# Side-chain swaps in a minibinder against a DUF3601 protein

The target is a DUF3601 domain-containing protein from Oceanicoccus.

Target sequence: MTMDKIEIRVALSVFDKVMTNGERQGEAFFLDGVYAMPSFDGYTVTLSDDKVNLSIQFHNRFNVEYDTKKSLNEFMLKLDRIEQAY

Starting binder sequence: SEELSPEERKRREEVLKELKKELEELLEKFKSGKIDLKELQRQMVKIPIKFLDKIPDAMGEEVEKIVREFIKKVREAQ

Predicted complex (target, then binder):
């Protein structure tokens, strides 16, 4: 599954906002239904909820794992809401 | 045709040089104690945003090498 650059830009902005405004939970931060997990183990940052895992590498590479397109669409709506609210 | 013009090759080299400079500046802030690890990780996300339109997908392996070397230096500074 691939995302266009506009969606990647939103995702990276949301990662920053969850890191900034979210509640720390172990190595992750949580805000409005979205976890942000910074990692140096593959130069990957991760945004997730209970059904979707979005991994973003530097230079616009990413991987998205999800069970259904509905779950993915709902996750992307959460990202958009955080982008707009914060 | 996807031949790389001399002008585009130079532009790509300049973008990579700018990326290295930004990462080196971030490393120095971390080493000097101006930022901690959490803030370093947060600012690292801003670098891909800044360069998103400047680094085409074809340059991905070179960018990965640069970022891997930066992260190695961060771990050595901890």

All structures and binding outcomes described here are computed predictions, not measurements.

## Step 1: K46Y/G60H/R68Y

K46Y/G60H/R68Y versus the starting binder is a tie in predicted binding. The swaps put aromatic rings at binder position 46 in helix 2 and positions 60 and 68 in helix 3. Neither sequence docks convincingly, so contacts cannot be compared. The starting binder remains the parent, the design on which the next swaps are made.

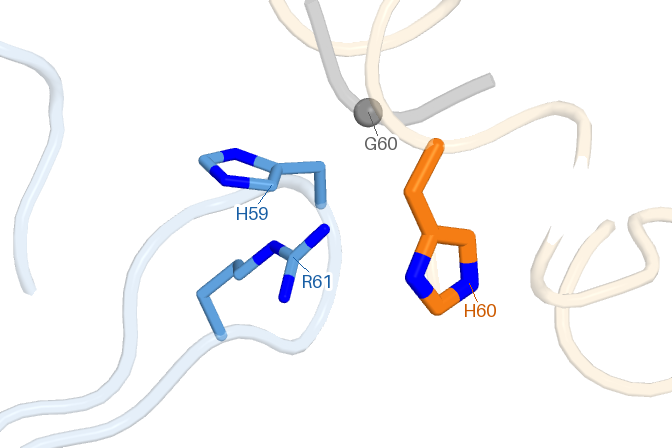
G60H near target H59 and R61, with the old residue in gray, the new one in orange and the target's residues in blue. In every panel, a dashed line is a polar contact in that particular model; a bond that most other predictions lack is treated as absent in the text.

## Step 2: Q41D/E64K

The Q41D/E64K change seems to hurt predicted binding. It adds a negative charge to helix 2 of the binder and reverses a charge on helix 3. With no reliable placement before or after, contacts offer no explanation, and the swaps are dropped.

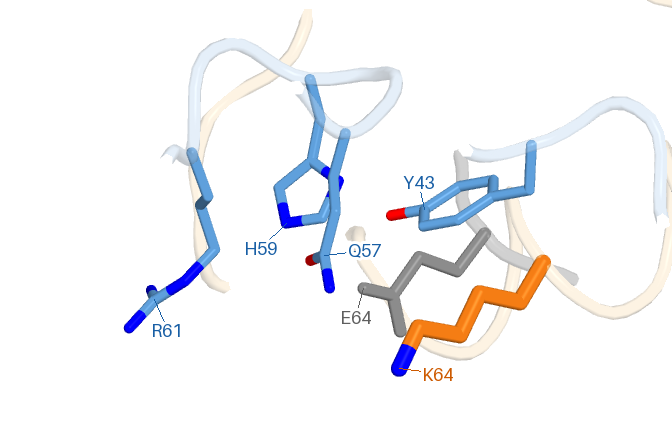
E64K with target Y43, Q57, H59 and R61.

## Step 3: L40I/L52F/D53Q

In the L40I/L52F/D53Q variant, modelled recognition of the target is poorer. Binder helix 2 receives a β-branched residue and an aromatic ring and loses an acid. The binding mode is still unresolved, leaving the cause open, and the parent stands.

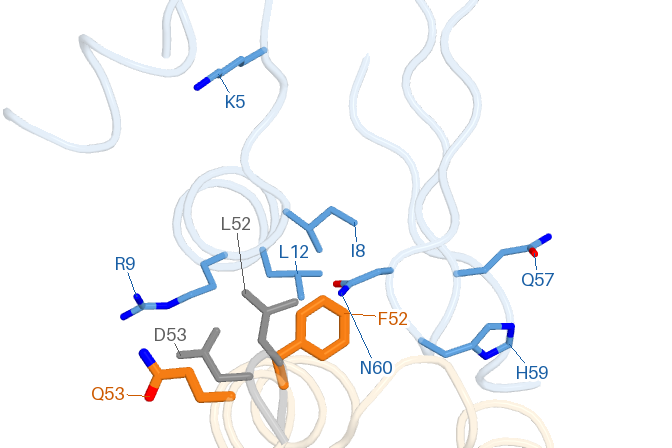
L52F and D53Q with target residues including K5, I8, R9 and L12.

## Step 4: K46A/G60P/R75V

According to the prediction, the K46A/G60P/R75V variant binds the target worse than the parent. Small nonpolar residues replace basic ones in binder helices 2 and 3, and proline restricts the backbone at position 60. There are no trustworthy contacts to say which matters, and none of the swaps is kept.

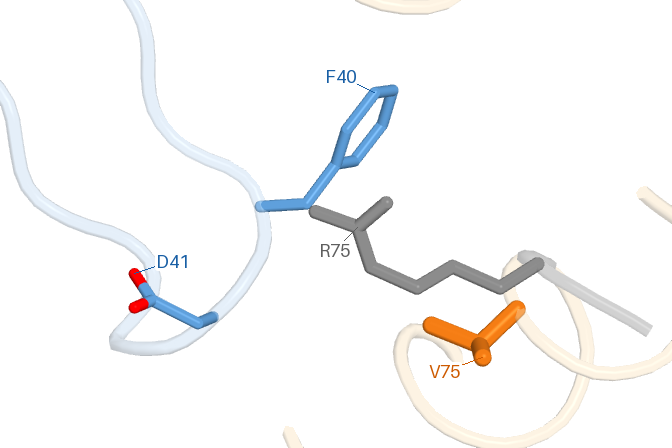
R75V with target F40 and D41.

## Step 5: L37K/I47R/I71L

Compared with the parent, L37K/I47R/I71L produces looser predicted binding. Positive charges replace hydrophobic side chains on binder helix 2, alongside a conservative swap on helix 3. This might disturb the binder's own packing, but the complex is too uncertain to tell. The starting sequence remains the parent.

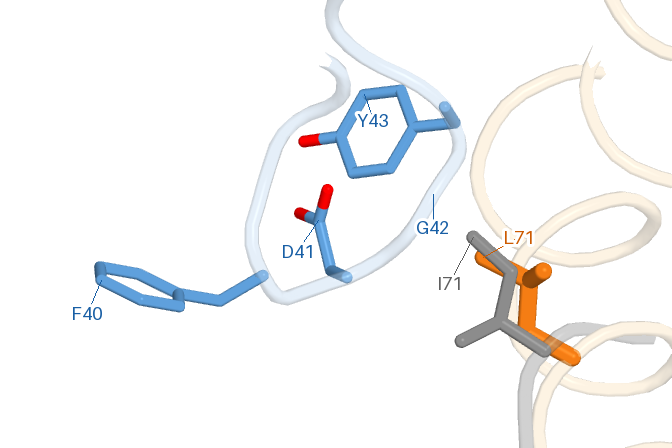
I71L with target F40, D41, G42 and Y43.

## Step 6: I47M/E64R

For I47M/E64R versus the parent, the predicted advantage goes to the variant. A well-defined complex appears: M47 on binder helix 2 rests against target F58, while R64 on helix 3 lies against target F58 and R61 and hydrogen-bonds to the backbone of target H59.

Long, flexible side chains plausibly fit around the phenyl ring well enough to offset the repulsion between binder R64 and target R61. Neither swap can be credited alone, and both enter the new parent.

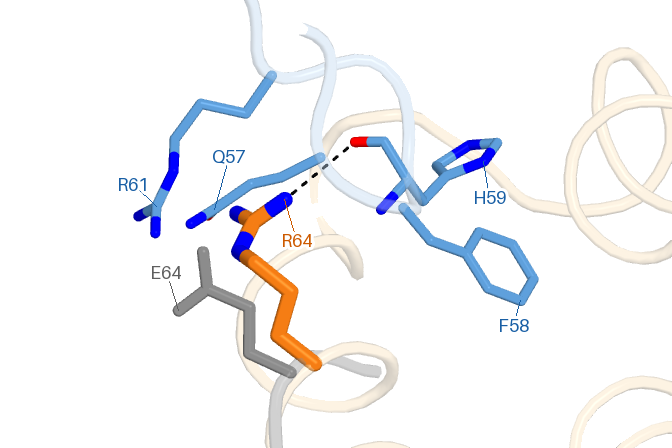
E64R with target Q57, F58, H59 and R61.

## Step 7: I49L/I55Y/P56H

The I49L/I55Y/P56H change appears to hurt badly in the prediction. In the parent, I49 on helix 2 meets target L12. In the binder loop, I55 leans on target H59 and makes a backbone hydrogen bond with it, while P56 grazes the same residue. The variant loses its defined placement, perhaps because bulky rings reshape that loop, and is discarded.

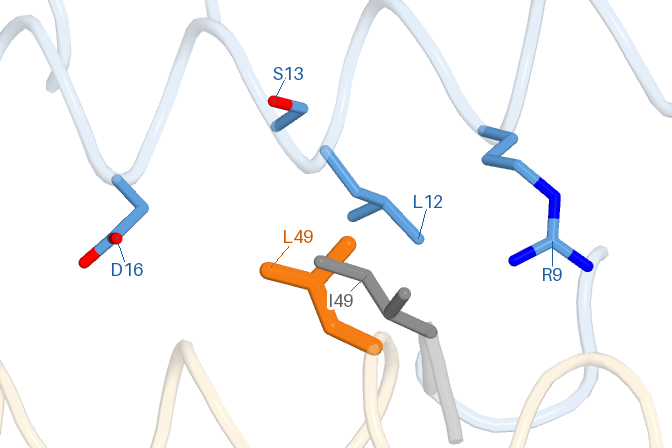
I49L with target R9, L12, S13 and D16.

## Step 8: Q41Y/D57E

With Q41Y/D57E, recognition of the target is predicted to be poorer. The parent's Q41 only brushes target S39, but its loop residue D57 forms a salt bridge with target K5 and hydrogen bonds with target H59 and N60. The variant cannot be placed reliably. Glutamate keeps the charge, so its extra length may be at fault, although the swaps are not separated. The parent is retained.

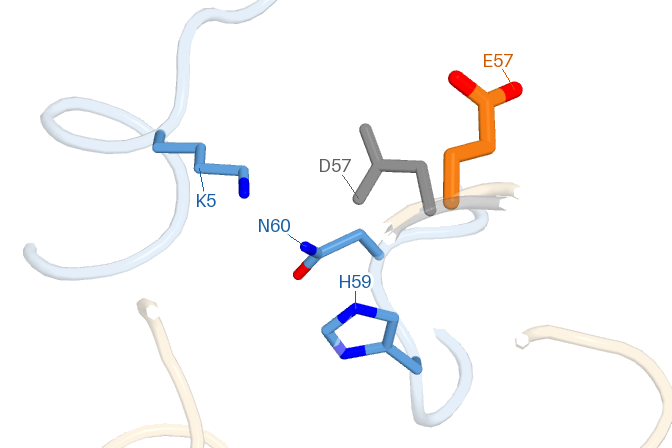
D57E, with the variant laid onto the earlier design's pose, beside target K5, H59 and N60.

## Step 9: L19I/D57N/R68K

The L19I/D57N/R68K variant is computed to bind worse than the parent. Before the swaps, binder L19 on helix 1 touches target F58, binder D57 pairs with target K5, and binder R68 lies along target Y43. Afterwards the docking is uncertain. Neutral asparagine cannot sustain a salt bridge, which is one possible cause; altered packing at the other sites is another. The swaps are dropped.

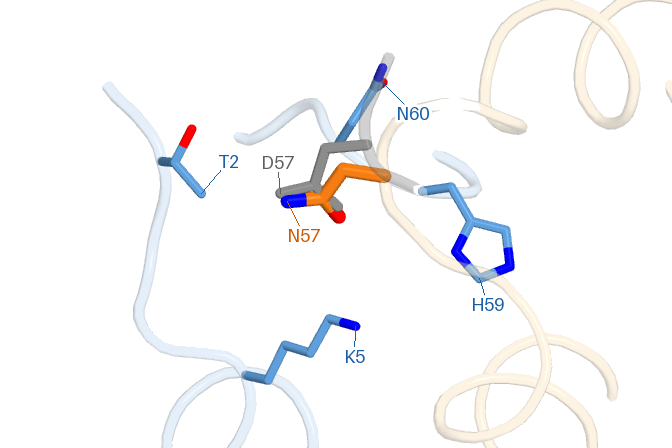
D57N with target T2, K5, H59 and N60.

## Step 10: I49W/L52S/R64L

Relative to the parent, I49W/L52S/R64L produces much looser modelled binding. The parent's I49 and L52 sit against target L12 and R9, respectively, and its R64 engages target F58, H59 and R61. The variant has no dependable binding mode. Tryptophan may be too large and serine too small, while leucine lacks arginine's hydrogen-bonding group. The parent is unchanged.

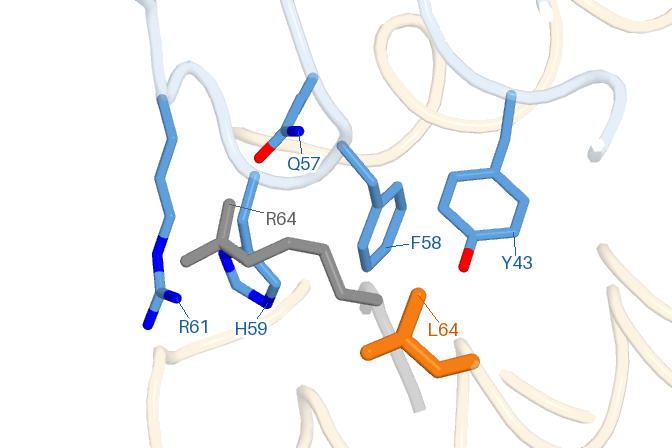
R64L with target Y43, Q57, F58, H59 and R61.

## Step 11: K46R/L52I/E61V

K46R/L52I/E61V versus the parent leaves the predicted advantage with the parent. There, binder K46 just reaches target D16, binder L52 contacts target R9, and binder E61 on helix 3 forms a salt bridge with target R61. The variant no longer docks convincingly and is set aside. Losing the acid may be costly because it could soften the repulsion between target R61 and binder R64.

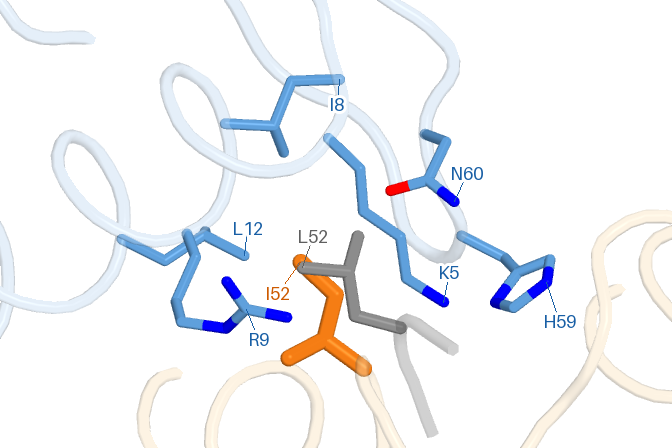
L52I with target residues including K5, I8, R9 and L12.

## Step 12: Q41Y/M44L/P48Q

The Q41Y/M44L/P48Q change seems to help predicted binding greatly. All three swaps lie on binder helix 2. Y41 settles against target P38, where glutamine only skimmed target S39. L44 lightly touches target Y43 and F58, much as methionine did target G42 and Y43. Q48 keeps proline's contacts with target L12 and F58 but restores a backbone NH, which may make the helix more regular.

Along that helix, binder K38 gains contact with target M19, binder V45 meets target L12, and binder R42 forms a salt bridge with target D16. Binder L19 and F51 leave target F58, and binder I71 leaves target D41. The gain belongs to the set, which becomes the parent. Its inclusion of Q41Y also suggests that D57E is the liability in step 8.

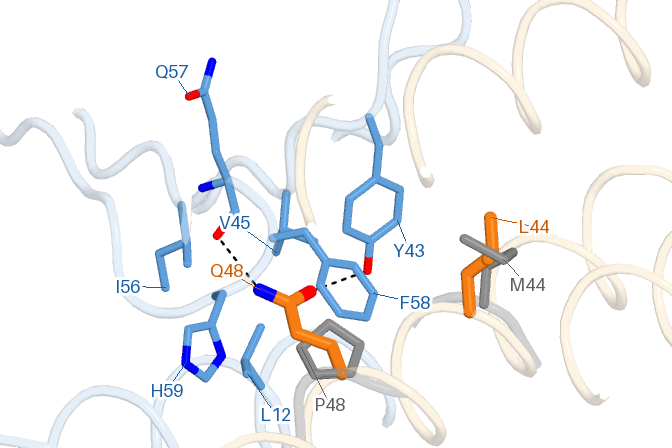
P48Q and M44L with target residues including L12, Y43 and F58.

## Step 13: Q48E/L52Y

In the Q48E/L52Y variant, predicted recognition is intact, about level with the parent. Binder E48 stays against target L12 and F58 and adds hydrogen bonds to target Y43 and the H59 backbone. Binder Y52 keeps target I8 and R9 but trades target K5 for packing and a hydrogen bond with N60. Binder D57 also gains a hydrogen bond to target H59. The new bonds may only repay the cost of removing polar groups from water. The swaps are not adopted.

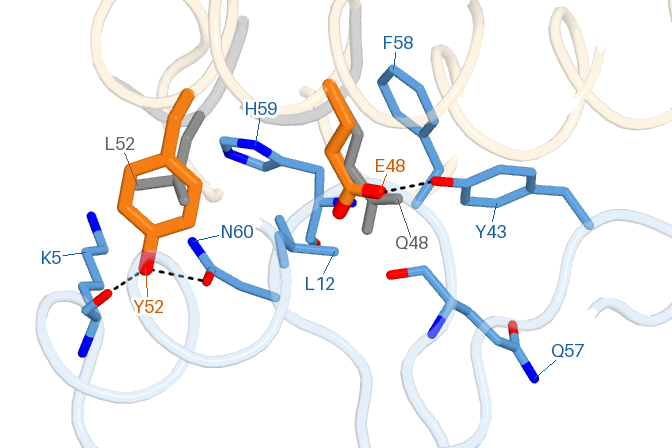
Q48E and L52Y with target residues including L12, Y43, F58, H59 and N60.

## Step 14: Y41V/Q48V/E61Q

According to the prediction, Y41V/Q48V/E61Q binds far worse than the parent. Binder V41 still reaches target P38 and adds G42, but binder V48 holds only target L12, losing F58, and binder Q61 gives up the salt bridge to target R61.

The binder shifts. Its K46 meets target D16, while its R42 and I55 lose hydrogen bonds to target T20 and H59, and its L52 leaves target I8. The missing charge and valine's low helix propensity could both contribute. The parent stands.

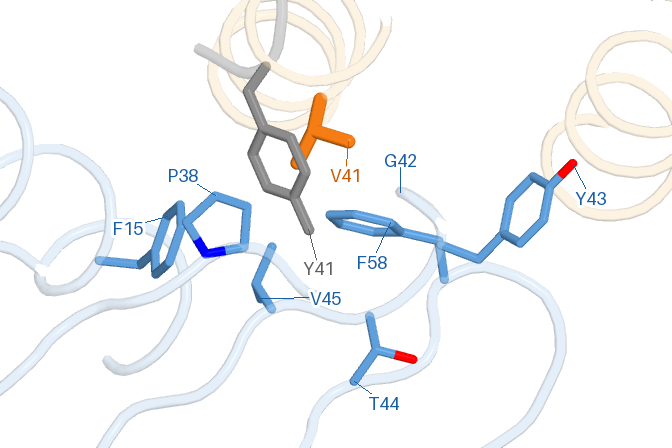
Y41V with target residues including F15, P38, G42 and Y43.

## Step 15: R42F/L44Y

R42F/L44Y in the binder produces much looser computed binding than the parent. On helix 2, R42 forms a salt bridge with target D16 and a hydrogen bond with target T20, whereas F42 only rests on target M19. Binder Y44 turns leucine's glancing contacts into packing with target F58 and a hydrogen bond to the target Y43 backbone.

Elsewhere, binder L40, K46 and F51 gain interactions with target F40, D16 and F58, respectively. Binder K38 and L52 part from target M19 and I8, and binder R64 loses its hydrogen bond to the target F58 backbone. The additions apparently cannot replace the lost anchoring, and the variant is dropped.

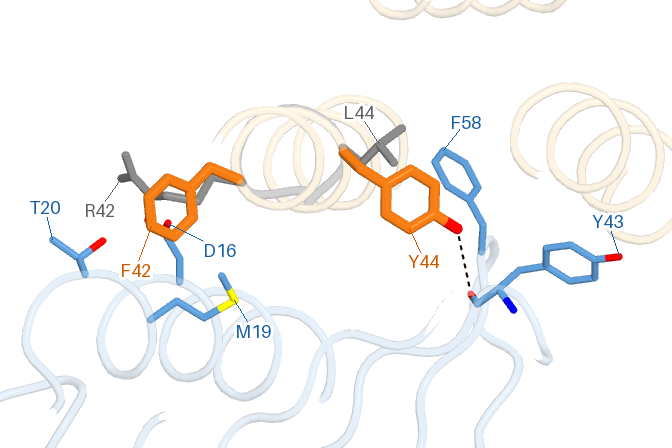
R42F and L44Y with target D16, M19, T20, Y43 and F58.

## Step 16: L52F/E61T

For L52F/E61T versus the parent, the parent holds a large predicted advantage. Binder F52 retains leucine's contacts with target K5, I8 and R9, extends to target L12 and N60, and makes a backbone hydrogen bond with the latter. Binder T61, however, has no steady partner in place of target R61. Since a ring at position 52 is tolerated in step 13, the broken salt bridge is the likelier cause. Neither swap is kept.

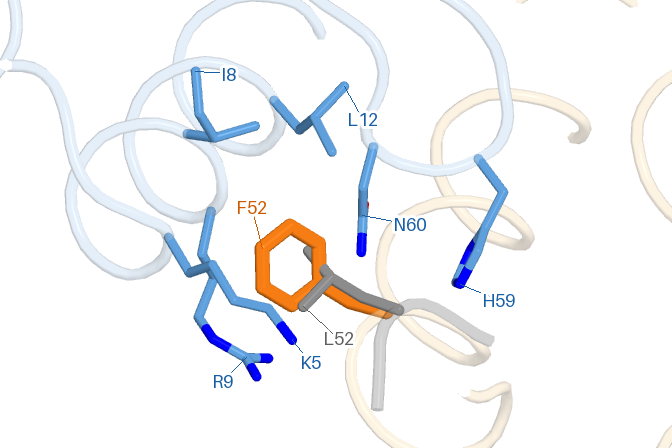
L52F with target K5, I8, R9, L12, H59 and N60.

## Step 17: E22D/K46H/I71M

The E22D/K46H/I71M change seems to help modelled binding. Binder H46 hydrogen-bonds to target D16, which lysine scarcely reached. Binder M71 covers target G42 as isoleucine did, and position 22 on helix 1 has no lasting target contact either way.

Binder L19 and F51 return to target F58, and binder L44 meets target G42. In exchange, binder D53 loses a salt bridge with target R9, and binder R64 and R75 lose hydrogen bonds to the backbone of target H59 and F40. The histidine bond and fuller enclosure of target F58 may explain the gain, though no swap is isolated. This variant becomes the parent.

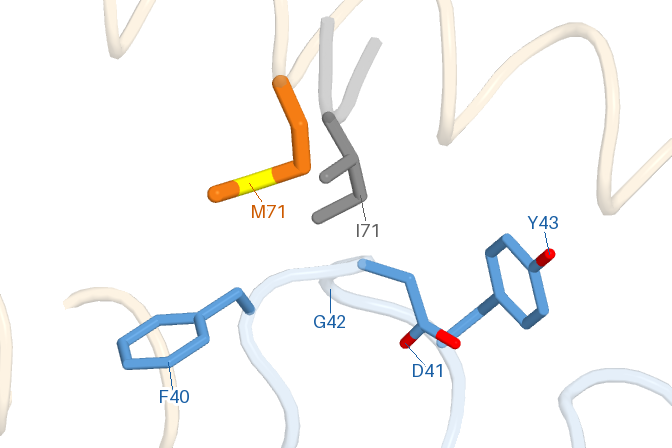
I71M with target F40, D41, G42 and Y43.

## Step 18: Y41L/R42S/V63Y

In the Y41L/R42S/V63Y variant, recognition is expected to be poorer. Binder L41 keeps target P38 and exchanges S39 for F40. Binder S42 hydrogen-bonds to target D16 but lacks arginine's salt bridge and its reach to target M19 and T20. On binder helix 3, Y63 holds target F58 but loses H59.

Binder L37, H46 and Q48 gain packing with target F40, D16 and Y43, respectively, while binder L19 and M47 leave target F58 and binder L52 leaves target K5. The short, neutral serine and the rearrangement around target F58 are plausible causes. The parent is retained.

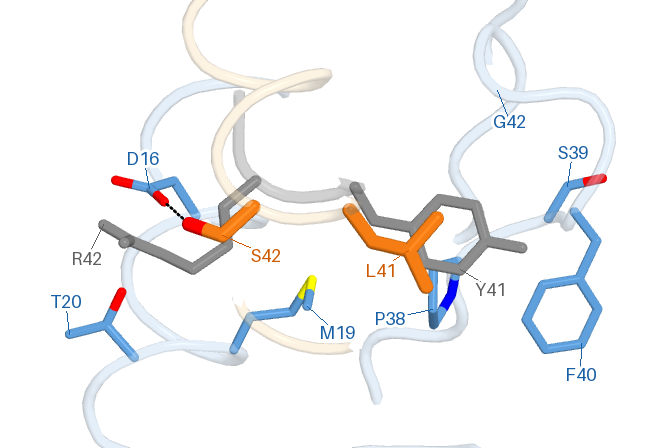
Y41L and R42S with target residues including D16, M19, T20, P38 and F40.

## The combined swaps: E22D/Q41Y/M44L/K46H/I47M/P48Q/E64R/I71M

The best design is the step 17 variant, which also carries the swaps from steps 6 and 12. It is predicted to bind far better than the starting binder, with a confidently modelled interface.

Final binder sequence: SEELSPEERKRREEVLKELKKDLEELLEKFKSGKIDLKELYRQLVHMQIKFLDKIPDAMGEEVRKIVREFMKKVREAQ

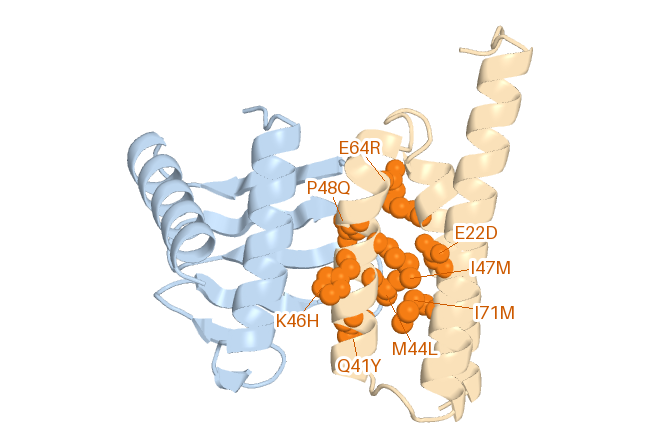
The whole final complex, with the target in pale blue, the binder in pale orange and side chains that differ from the start as orange spheres.

## What the predictions favor

Because every step combines swaps, preferences at single positions are inferences. The predictions favor a hydrophobic surround for target F58, supplied by binder L19, M47, F51, V63 and V67. Binder V45, I49 and L52 cover the target helix bearing I8 and L12. Binder Y41 lies on target P38, binder L44 and M71 on target G42, and binder R68 on target Y43. Binder position 48 suits a helix-compatible glutamine, with glutamate tolerated alongside L52Y.

Around this core, the favored polar pairs are binder R42 and H46 with target D16, binder D57 with target K5 and N60, and binder R64 with the target backbone at F58. An acid at binder position 61 is also favored: every variant lacking it fares worse, although its salt bridge to target R61 is not among the final design's contacts.

The predictions argue against variants that remove the charge at binder positions 42, 57 or 61, lengthen D57, replace I49 or R64, or put rings at loop positions 55 and 56. They favor keeping the charged pairs over trading them for extra aromatic packing.